# Fitting a helical minibinder to a KOW domain protein

A surface made of strands and loops poses a mixed chemical problem. Its nonpolar side chains favor burial, while its amides, carboxylates and exposed backbone need hydrogen-bond partners to replace any water they lose. Here a 79-residue minibinder faces such a surface on a KOW domain-containing protein from Acinetobacter.

Target sequence: MRVEIEGLQQGSIEVELQSIPRIGETVKVMYGADAEVKGEVTEVNHYINQHANEHKVILTIRPLFSCE

Starting binder: SESEATVRGYIQQANVMEEVAEELGAKEAKKAVKKVQKKARKVLKRLKKGEGEEAVADVKRELRKAKRKLKKAVKEKES

Modelled complex:
């Protein structure tokens, strides 16, 4: 399932997920080798274009500071 | 490149840290975070030119130092 993650100051990213994170859940996004960005899901939007057989999910996150 | 993505991630982490430092009024932590942001942006520009791979670890090290200062400020607020 194609999911776009936005709310990152350096643009959105697109990932393939088997399930969609829900509002209030925490996600961790790996940038390159070891740069992890943690975020809370604040919004989940489904965009469905039945004319083009398209289903796109946009996940909005609020980045969090990881204080152990 | 992977190094560019890594440094972009460091910048994203530092941006979040700056917001937290500002909210807490943690001036020393904020100053350290801004220094890291400036260094990381310079390294990113060099990486786009095919240079500066050796400086990525320096950015990581400086980010870790700023993170420790911010963690200390967070704990003091939680008292």
């Amino acid at each position: 399932m194609r999911v776009e993650i936005e709310g990152l100051q350096q643009g959105s990213i697109e990932v393939e997920l088997q399930s969609i994170p829900r509002i209030g859940e925490t996600v961790k996004v790996m940038y390159g080798a070891d740069a992890e960005v943690k975020g809370e899901v604040t919004e989940v939007n489904h965009y469905i274009n039945q004319h083009a057989n398209e289903h796109k999910v946009i996940l909005t996150i609020r980045p969090l500071f990881s204080c152990e | 490149s992977e190094s560019e993505a890594t440094v972009r991630g460091y910048i994203q982490q530092a941006n979040v840290m700056e917001e937290v430092a500002e909210e807490l009024g943690a001036k020393e932590a904020k100053k350290a975070v801004k220094k890291v942001q400036k260094k990381a942006r310079k390294v990113l520009k060099r990486l786009k030119k095919g240079e500066g791979e050796e400086a990525v670890a320096d950015v990581k090290r400086e980010l870790r130092k700023a993170k420790r200062k911010l963690k200390k400020a967070v704990k003091e607020k939680e008292s």

All structures and changes in binding are computed predictions, unconfirmed by measurement. Each candidate is compared with the parent sequence, the best design up to that point. Substitutions come in groups, so their individual effects can only be inferred.

## G9A, Q12V, V20M and L70K

In simulations of the complex, the G9A, Q12V, V20M and L70K candidate is predicted to bind less favorably than the starting binder. Helix 1 gains nonpolar surface, and helix 3 trades a leucine for a charge. Neither design has a reliable placement on the target, so contacts cannot explain the difference.

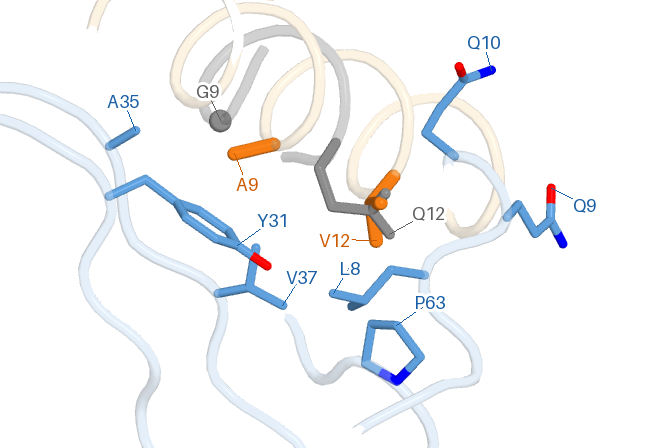
Binder Q12V and G9A near target Q10, Y31 and V37, with old side chains gray, new ones orange and target residues blue. Only one of the repeated predictions is pictured each time, with dashes for its possible hydrogen bonds; only those that persist from model to model count as bonds in the text.

## T6Q, Y10R and V20L

If T6Q, Y10R and V20L are introduced, binding is predicted to weaken. Two helix 1 side chains lengthen, and an aromatic ring becomes a cation. Again there is no dependable pose to interpret, and the parent sequence stays.

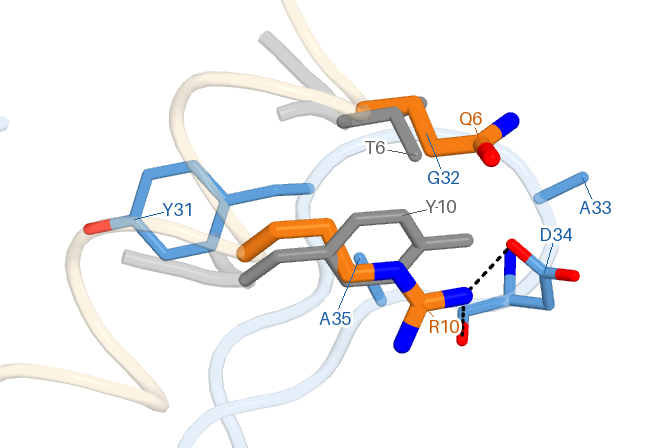
Binder T6Q and Y10R near target A33, D34 and A35.

## Q13V, M17V, E19M and V74I

Q13V, M17V, E19M and V74I make the modelled binder less sticky toward the target. Two new β-branched valines could destabilize helix 1, although no trustworthy contacts are available to explain the result.

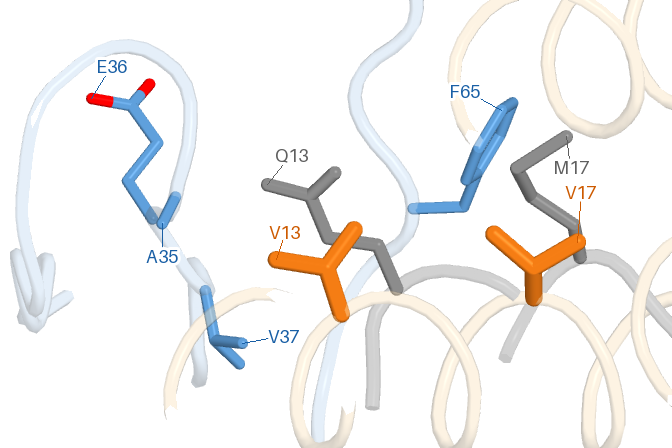
Binder Q13V and M17V near target A35, E36 and F65.

## E2R, N15D and K71A

The E2R, N15D and K71A candidate is predicted to bind more favorably than the parent sequence, and a well-defined pose appears. On helix 1, R2 lies against target G32 and A33, while D15 rests on target Q9 and hydrogen-bonds to Q10. On helix 3, A71 meets target C67.

A carboxylate is a good acceptor for a glutamine amide, and reversing the charge at position 2 may suit this acidic target. All three substitutions carry forward.

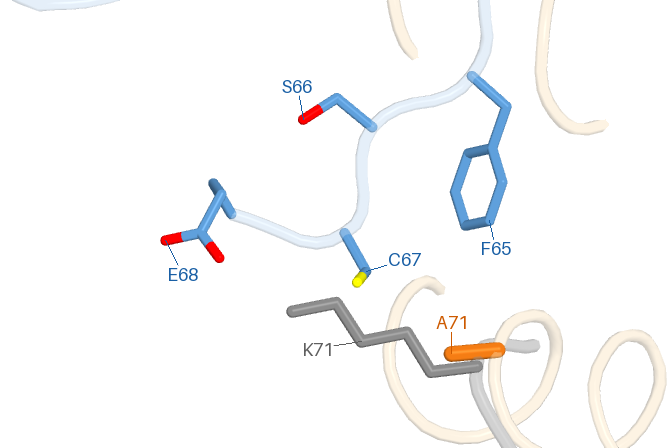
Binder K71A beside target F65, S66, C67 and E68.

## Y10F, Q12R, K60R and K67R

With Y10F, Q12R, K60R and K67R, the prediction is a large loss of binding, and the pose becomes uncertain. In the parent sequence, target D34 receives a hydrogen bond from binder Y10 and a salt bridge from K60. Binder Q12 bonds to the backbone of target Q9 and Q10, while binder K67 only grazes the surface. Phenylalanine lacks the bonding hydroxyl, and arginine may be too long for position 12.

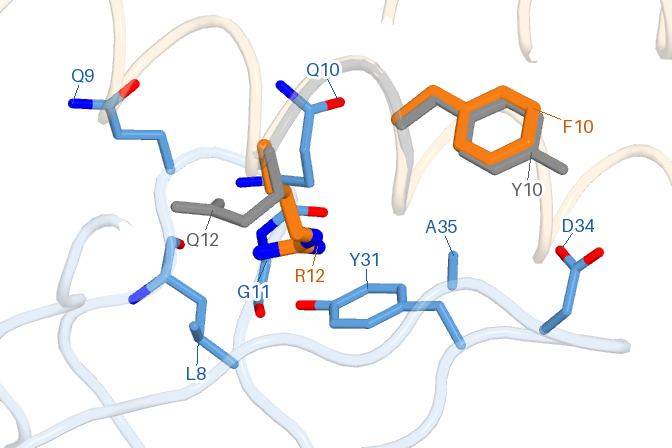
Binder Q12R and Y10F, laid onto the parent's pose, near target Q9, Q10 and D34.

## A5V, D15Q and V20W

A5V, D15Q and V20W leave the modelled binder less sticky, with no clear placement. Binder A5 and V20 make only glancing contacts in the parent sequence, whereas D15 engages target Q9 and Q10. Removing that carboxylate may weaken the hydrogen bond, and tryptophan may crowd target F65.

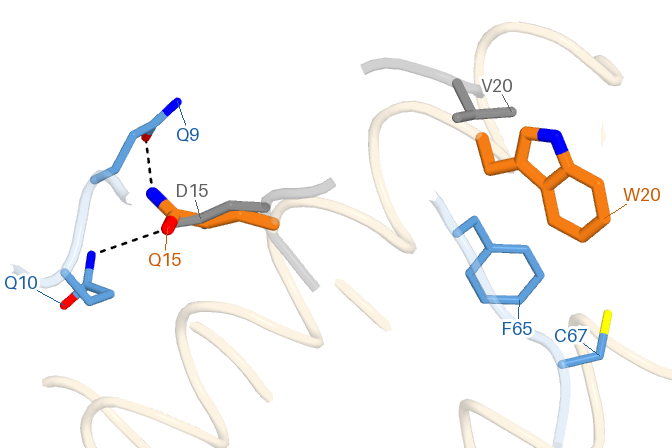
Binder D15Q and V20W near target Q9, Q10 and F65.

## V16A and K60L

In simulations, the V16A and K60L candidate is predicted to bind far less favorably than the parent sequence and has no settled pose. Binder V16 normally nestles against target P63, L64 and F65, a nonpolar patch that alanine would cover poorly. Leucine cannot replace the K60 salt bridge to target D34. Either loss could be responsible.

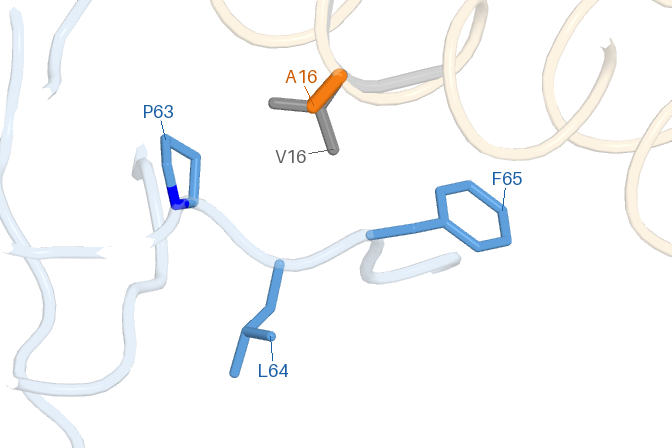
Binder V16A, laid onto the parent's pose, beside target P63, L64 and F65.

## R2N, R8L and Q13I

Introducing R2N, R8L and Q13I is predicted to improve binding. Binder L8 sits against target Q10, which arginine only brushed. Binder I13 exchanges a hydrogen bond to the target's E36 backbone for contact with A35, and binder N2 retains target G32 but lets go of A33. Elsewhere, binder K67 settles onto target F65.

Added nonpolar packing plausibly outweighs the lost hydrogen bond. This candidate becomes the parent sequence.

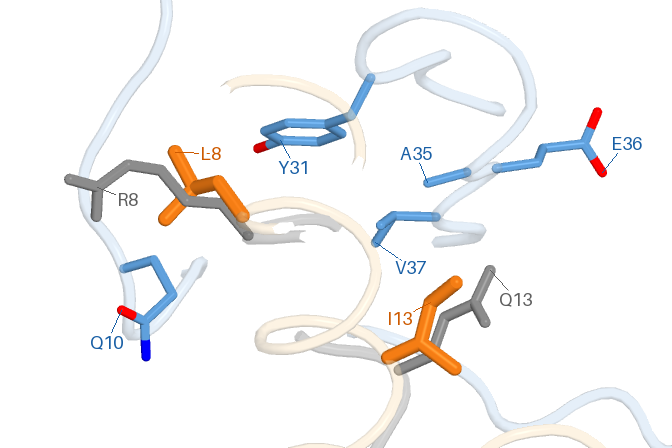
Binder Q13I and R8L near target Q10, A35 and E36.

## A5E, I13W and E19A

A5E, I13W and E19A render the modelled binder much less sticky. W13 adds packing and a backbone hydrogen bond at target E36, but E5 finds no steady partner and A19 cannot hydrogen-bond to target Q9. Binder N2, T6 and L8 also lose contacts. A local gain thus appears to be outweighed by a loosened start of helix 1.

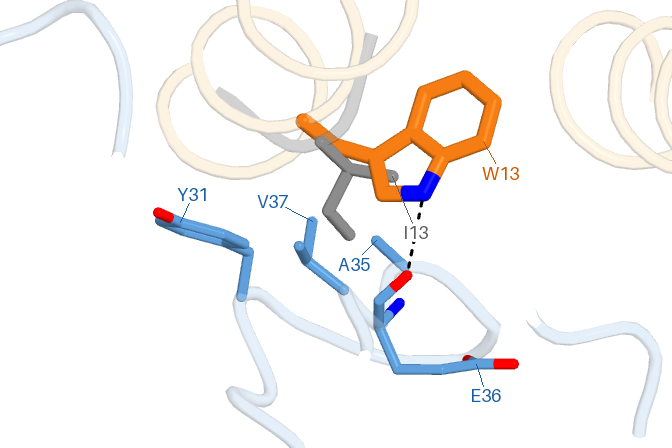
Binder I13W near target A35 and E36, with the parent laid onto the candidate's pose.

## G9M, Y10K and D15S

The G9M, Y10K and D15S candidate is computed to bind far less favorably and cannot be placed reliably. Binder G9 lies close to target Y31, A35 and V37, where methionine may not fit. The other substitutions replace the side chains that hydrogen-bond to target D34 and Q10.

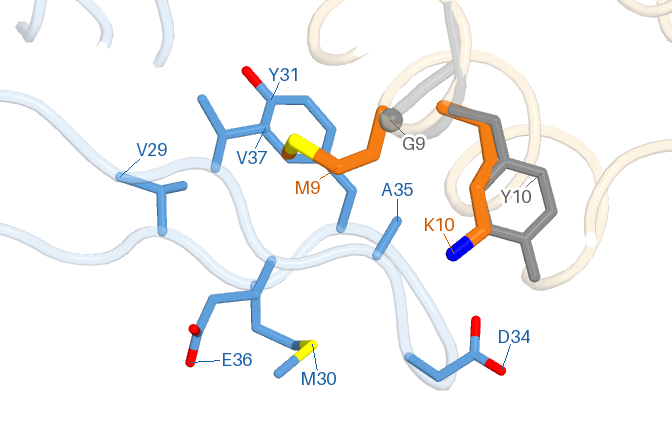
Binder G9M and Y10K, laid onto the parent's pose, near target Y31, D34 and V37.

## T6I and Q12W

If T6I and Q12W are made, predicted binding falls sharply, and the pose is no longer defined. Isoleucine lacks the hydroxyl with which binder T6 can bond to the backbone of target A33. Tryptophan is probably too bulky for the space that Q12 occupies among target L8, Q10 and V37.

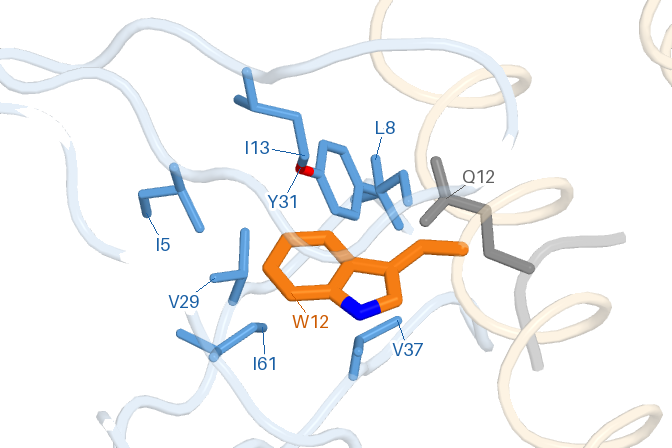
Binder Q12W among target L8, Y31 and V37.

## L8N and Y10F

L8N and Y10F are predicted to make the binder much less sticky. N8 only skims target Q10, and binder Q12 stops packing there too. F10 still touches target A35 but loses the hydrogen bond to D34, although binder K60 gains contact with that aspartate. The tyrosine hydroxyl looks valuable, but its effect cannot be separated from the loss of leucine.

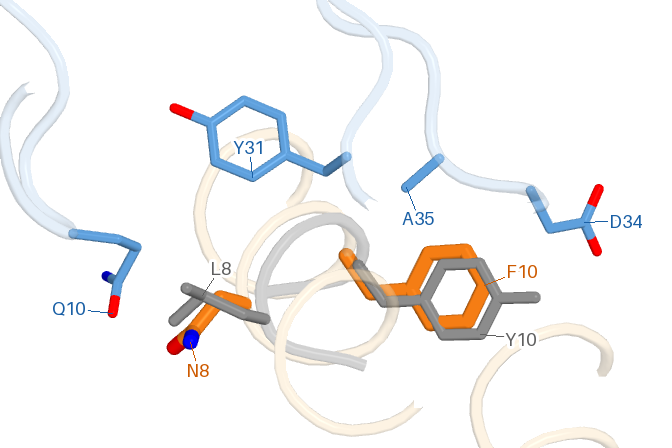
Binder Y10F and L8N near target Q10, Y31, D34 and A35.

## A5L and V74I

In simulations of the complex, the A5L and V74I candidate is predicted to bind more favorably than the parent sequence. L5 lies against target Y31 and G32, which alanine scarcely reached. I74 contacts target F65 as valine did, while binder K67 slips off that ring. Covering the target tyrosine with a longer nonpolar side chain may contribute to the gain, though neither substitution is tested alone. Both are kept.

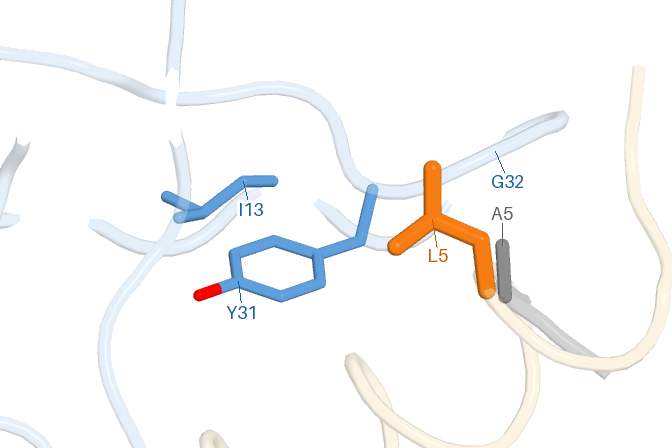
Binder A5L beside target I13, Y31 and G32.

## N2D, I11M, D15H and K60N

With N2D, I11M, D15H and K60N, binding is expected to suffer greatly. D2 contacts target G32 and M11 preserves contact with target Q10, but H15 loses the hydrogen bond to that glutamine and N60 loses the salt bridge to target D34. Binder L8 and Q12 also give up packing against target Q10. The broken polar pairs are plausible causes.

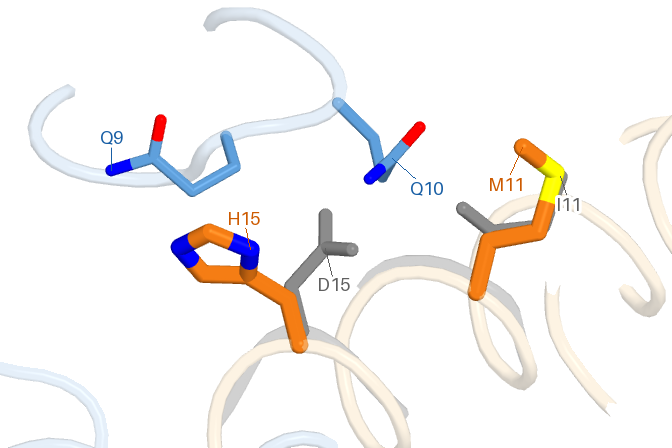
Binder D15H and I11M beside target Q9 and Q10.

## L5K, Q12E, K60R and A71K

L5K, Q12E, K60R and A71K leave the modelled binder far less sticky. K5 largely withdraws from target Y31 and G32. E12 keeps backbone hydrogen bonds to target Q9 and Q10 but loses the bonds to G11 and Y31, perhaps because its carboxylate cannot donate as an amide does. R60 preserves the salt bridge and K71 adds a bond to the backbone of target C67, so suspicion falls mainly on positions 5 and 12.

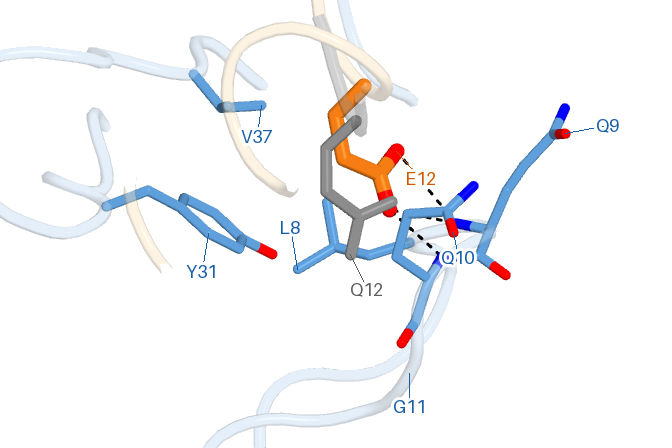
Binder Q12E near target Q9, Q10, G11 and Y31.

## L8F, K60G and L70A

The L8F, K60G and L70A candidate is computed to bind far less favorably and lacks a credible pose. In the parent sequence, these positions contact target Q10 and Y31, D34, and F65, respectively. Phenylalanine may fit poorly, glycine removes the salt bridge and may loosen helix 3, and alanine offers little surface for packing.

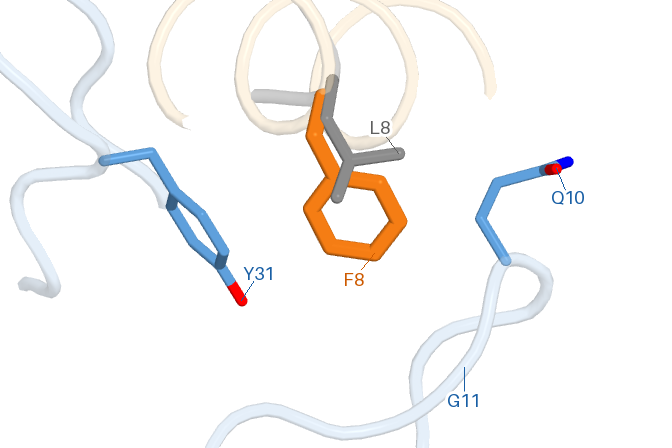
Binder L8F near target Q10, G11 and Y31.

## Y10R and E19Y

If Y10R and E19Y are introduced, the computed verdict is weaker binding. R10 forms a salt bridge with target D34 but gives up the ring's packing against D34 and A35. Y19 loses the hydrogen bond to target Q9 and finds no lasting replacement. The new charge pair apparently does not cover these costs.

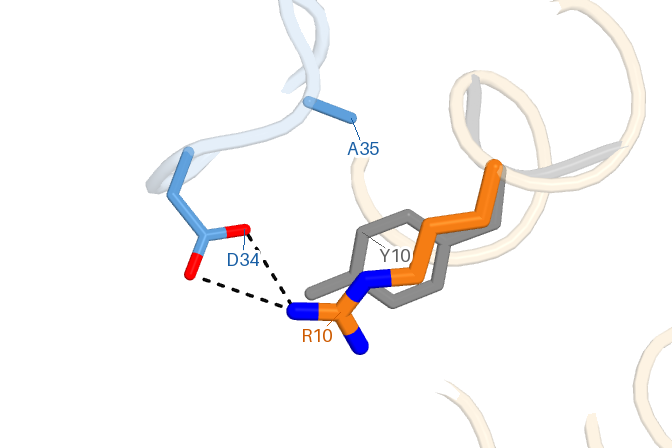
Binder Y10R beside target D34 and A35.

## N2R, Q12N, A57K and A71K

N2R, Q12N, A57K and A71K make the modelled binder stickier. R2 spans target G32 and A33, K71 adds a hydrogen bond to the backbone of target C67, and binder K67 returns to target F65. The shorter N12 still meets target L8 and Q10 but keeps only the Q10 backbone bond, and binder I13 loses contact with target E36.

K57 has no steady partner, though extra positive charge may help against an acidic target. Whether Q12N helps or is merely tolerated is unresolved. All four carry forward.

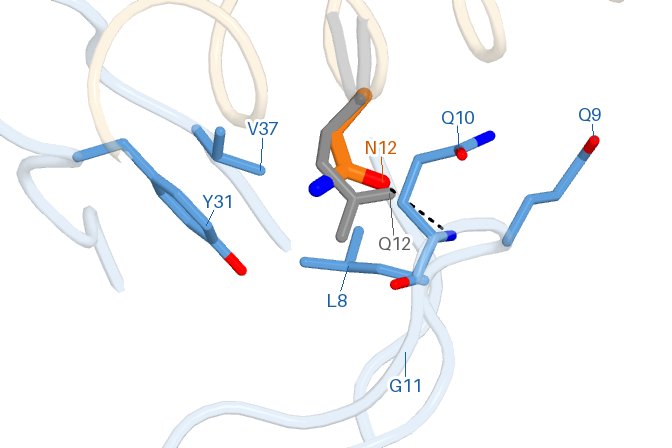
Binder Q12N near target L8, Q10 and Y31.

## L5R and N12M

In simulations, the L5R and N12M candidate is predicted to bind far less favorably than the parent sequence. R5 hardly reaches target Y31 and G32, echoing lysine at this position, and binder L8 loses contact with that tyrosine. M12 touches target Q10 and Y31 but forfeits the backbone hydrogen bond and the contact with target L8. Both positions seem to have lost the chemistry that suits them.

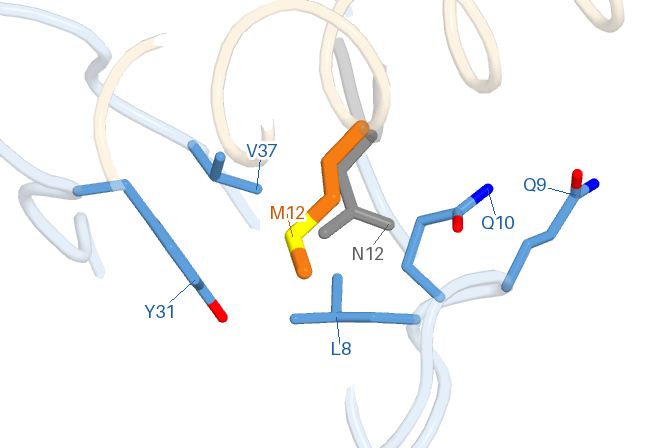
Binder N12M near target L8, Q10 and Y31.

## What this target wants from a binder

The best design comes from the N2R, Q12N, A57K and A71K candidate and is predicted to bind far better than the start, with a confidently modelled interface. Its net substitutions are E2R, A5L, R8L, Q12N, Q13I, N15D, A57K and V74I, with position 71 back at lysine.

Final binder: SRSELTVLGYINIADVMEEVAEELGAKEAKKAVKKVQKKARKVLKRLKKGEGEEAVKDVKRELRKAKRKLKKAIKEKES

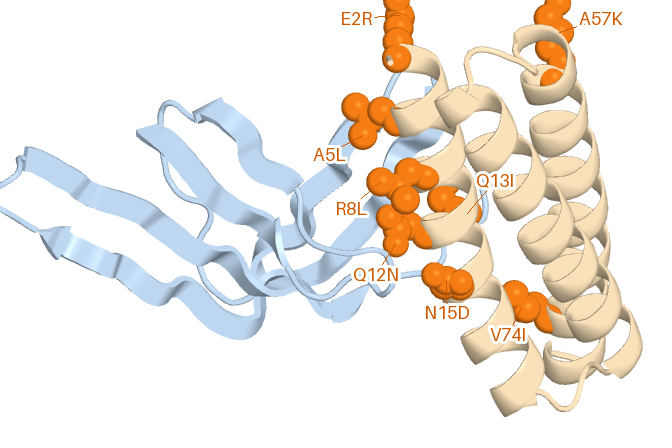
The final complex, with the target pale blue, the binder pale orange and side chains that differ from the start as orange spheres.

The predictions favor medium-sized nonpolar side chains for packing: leucines at binder positions 5 and 8 against target Y31, and isoleucine at 13 against target A35. Binder V16, M17, V20, L70 and I74 gather around target F65.

They also favor specific polar partners. Binder Y10 and K60 hold target D34, while binder D15 and E19 bond to target Q10 and Q9. Threonine at 6, a neutral amide at 12 and lysine at 71 bond to the backbone of the target's loops.

The changes to avoid, judging from grouped substitutions, are charge at position 5, bulk at 9, non-amide residues at 12, smaller side chains at 16 or 70, and replacement of Y10, D15, E19 or K60. Added nonpolar surface fares best in these predictions when the main polar pairings stay intact.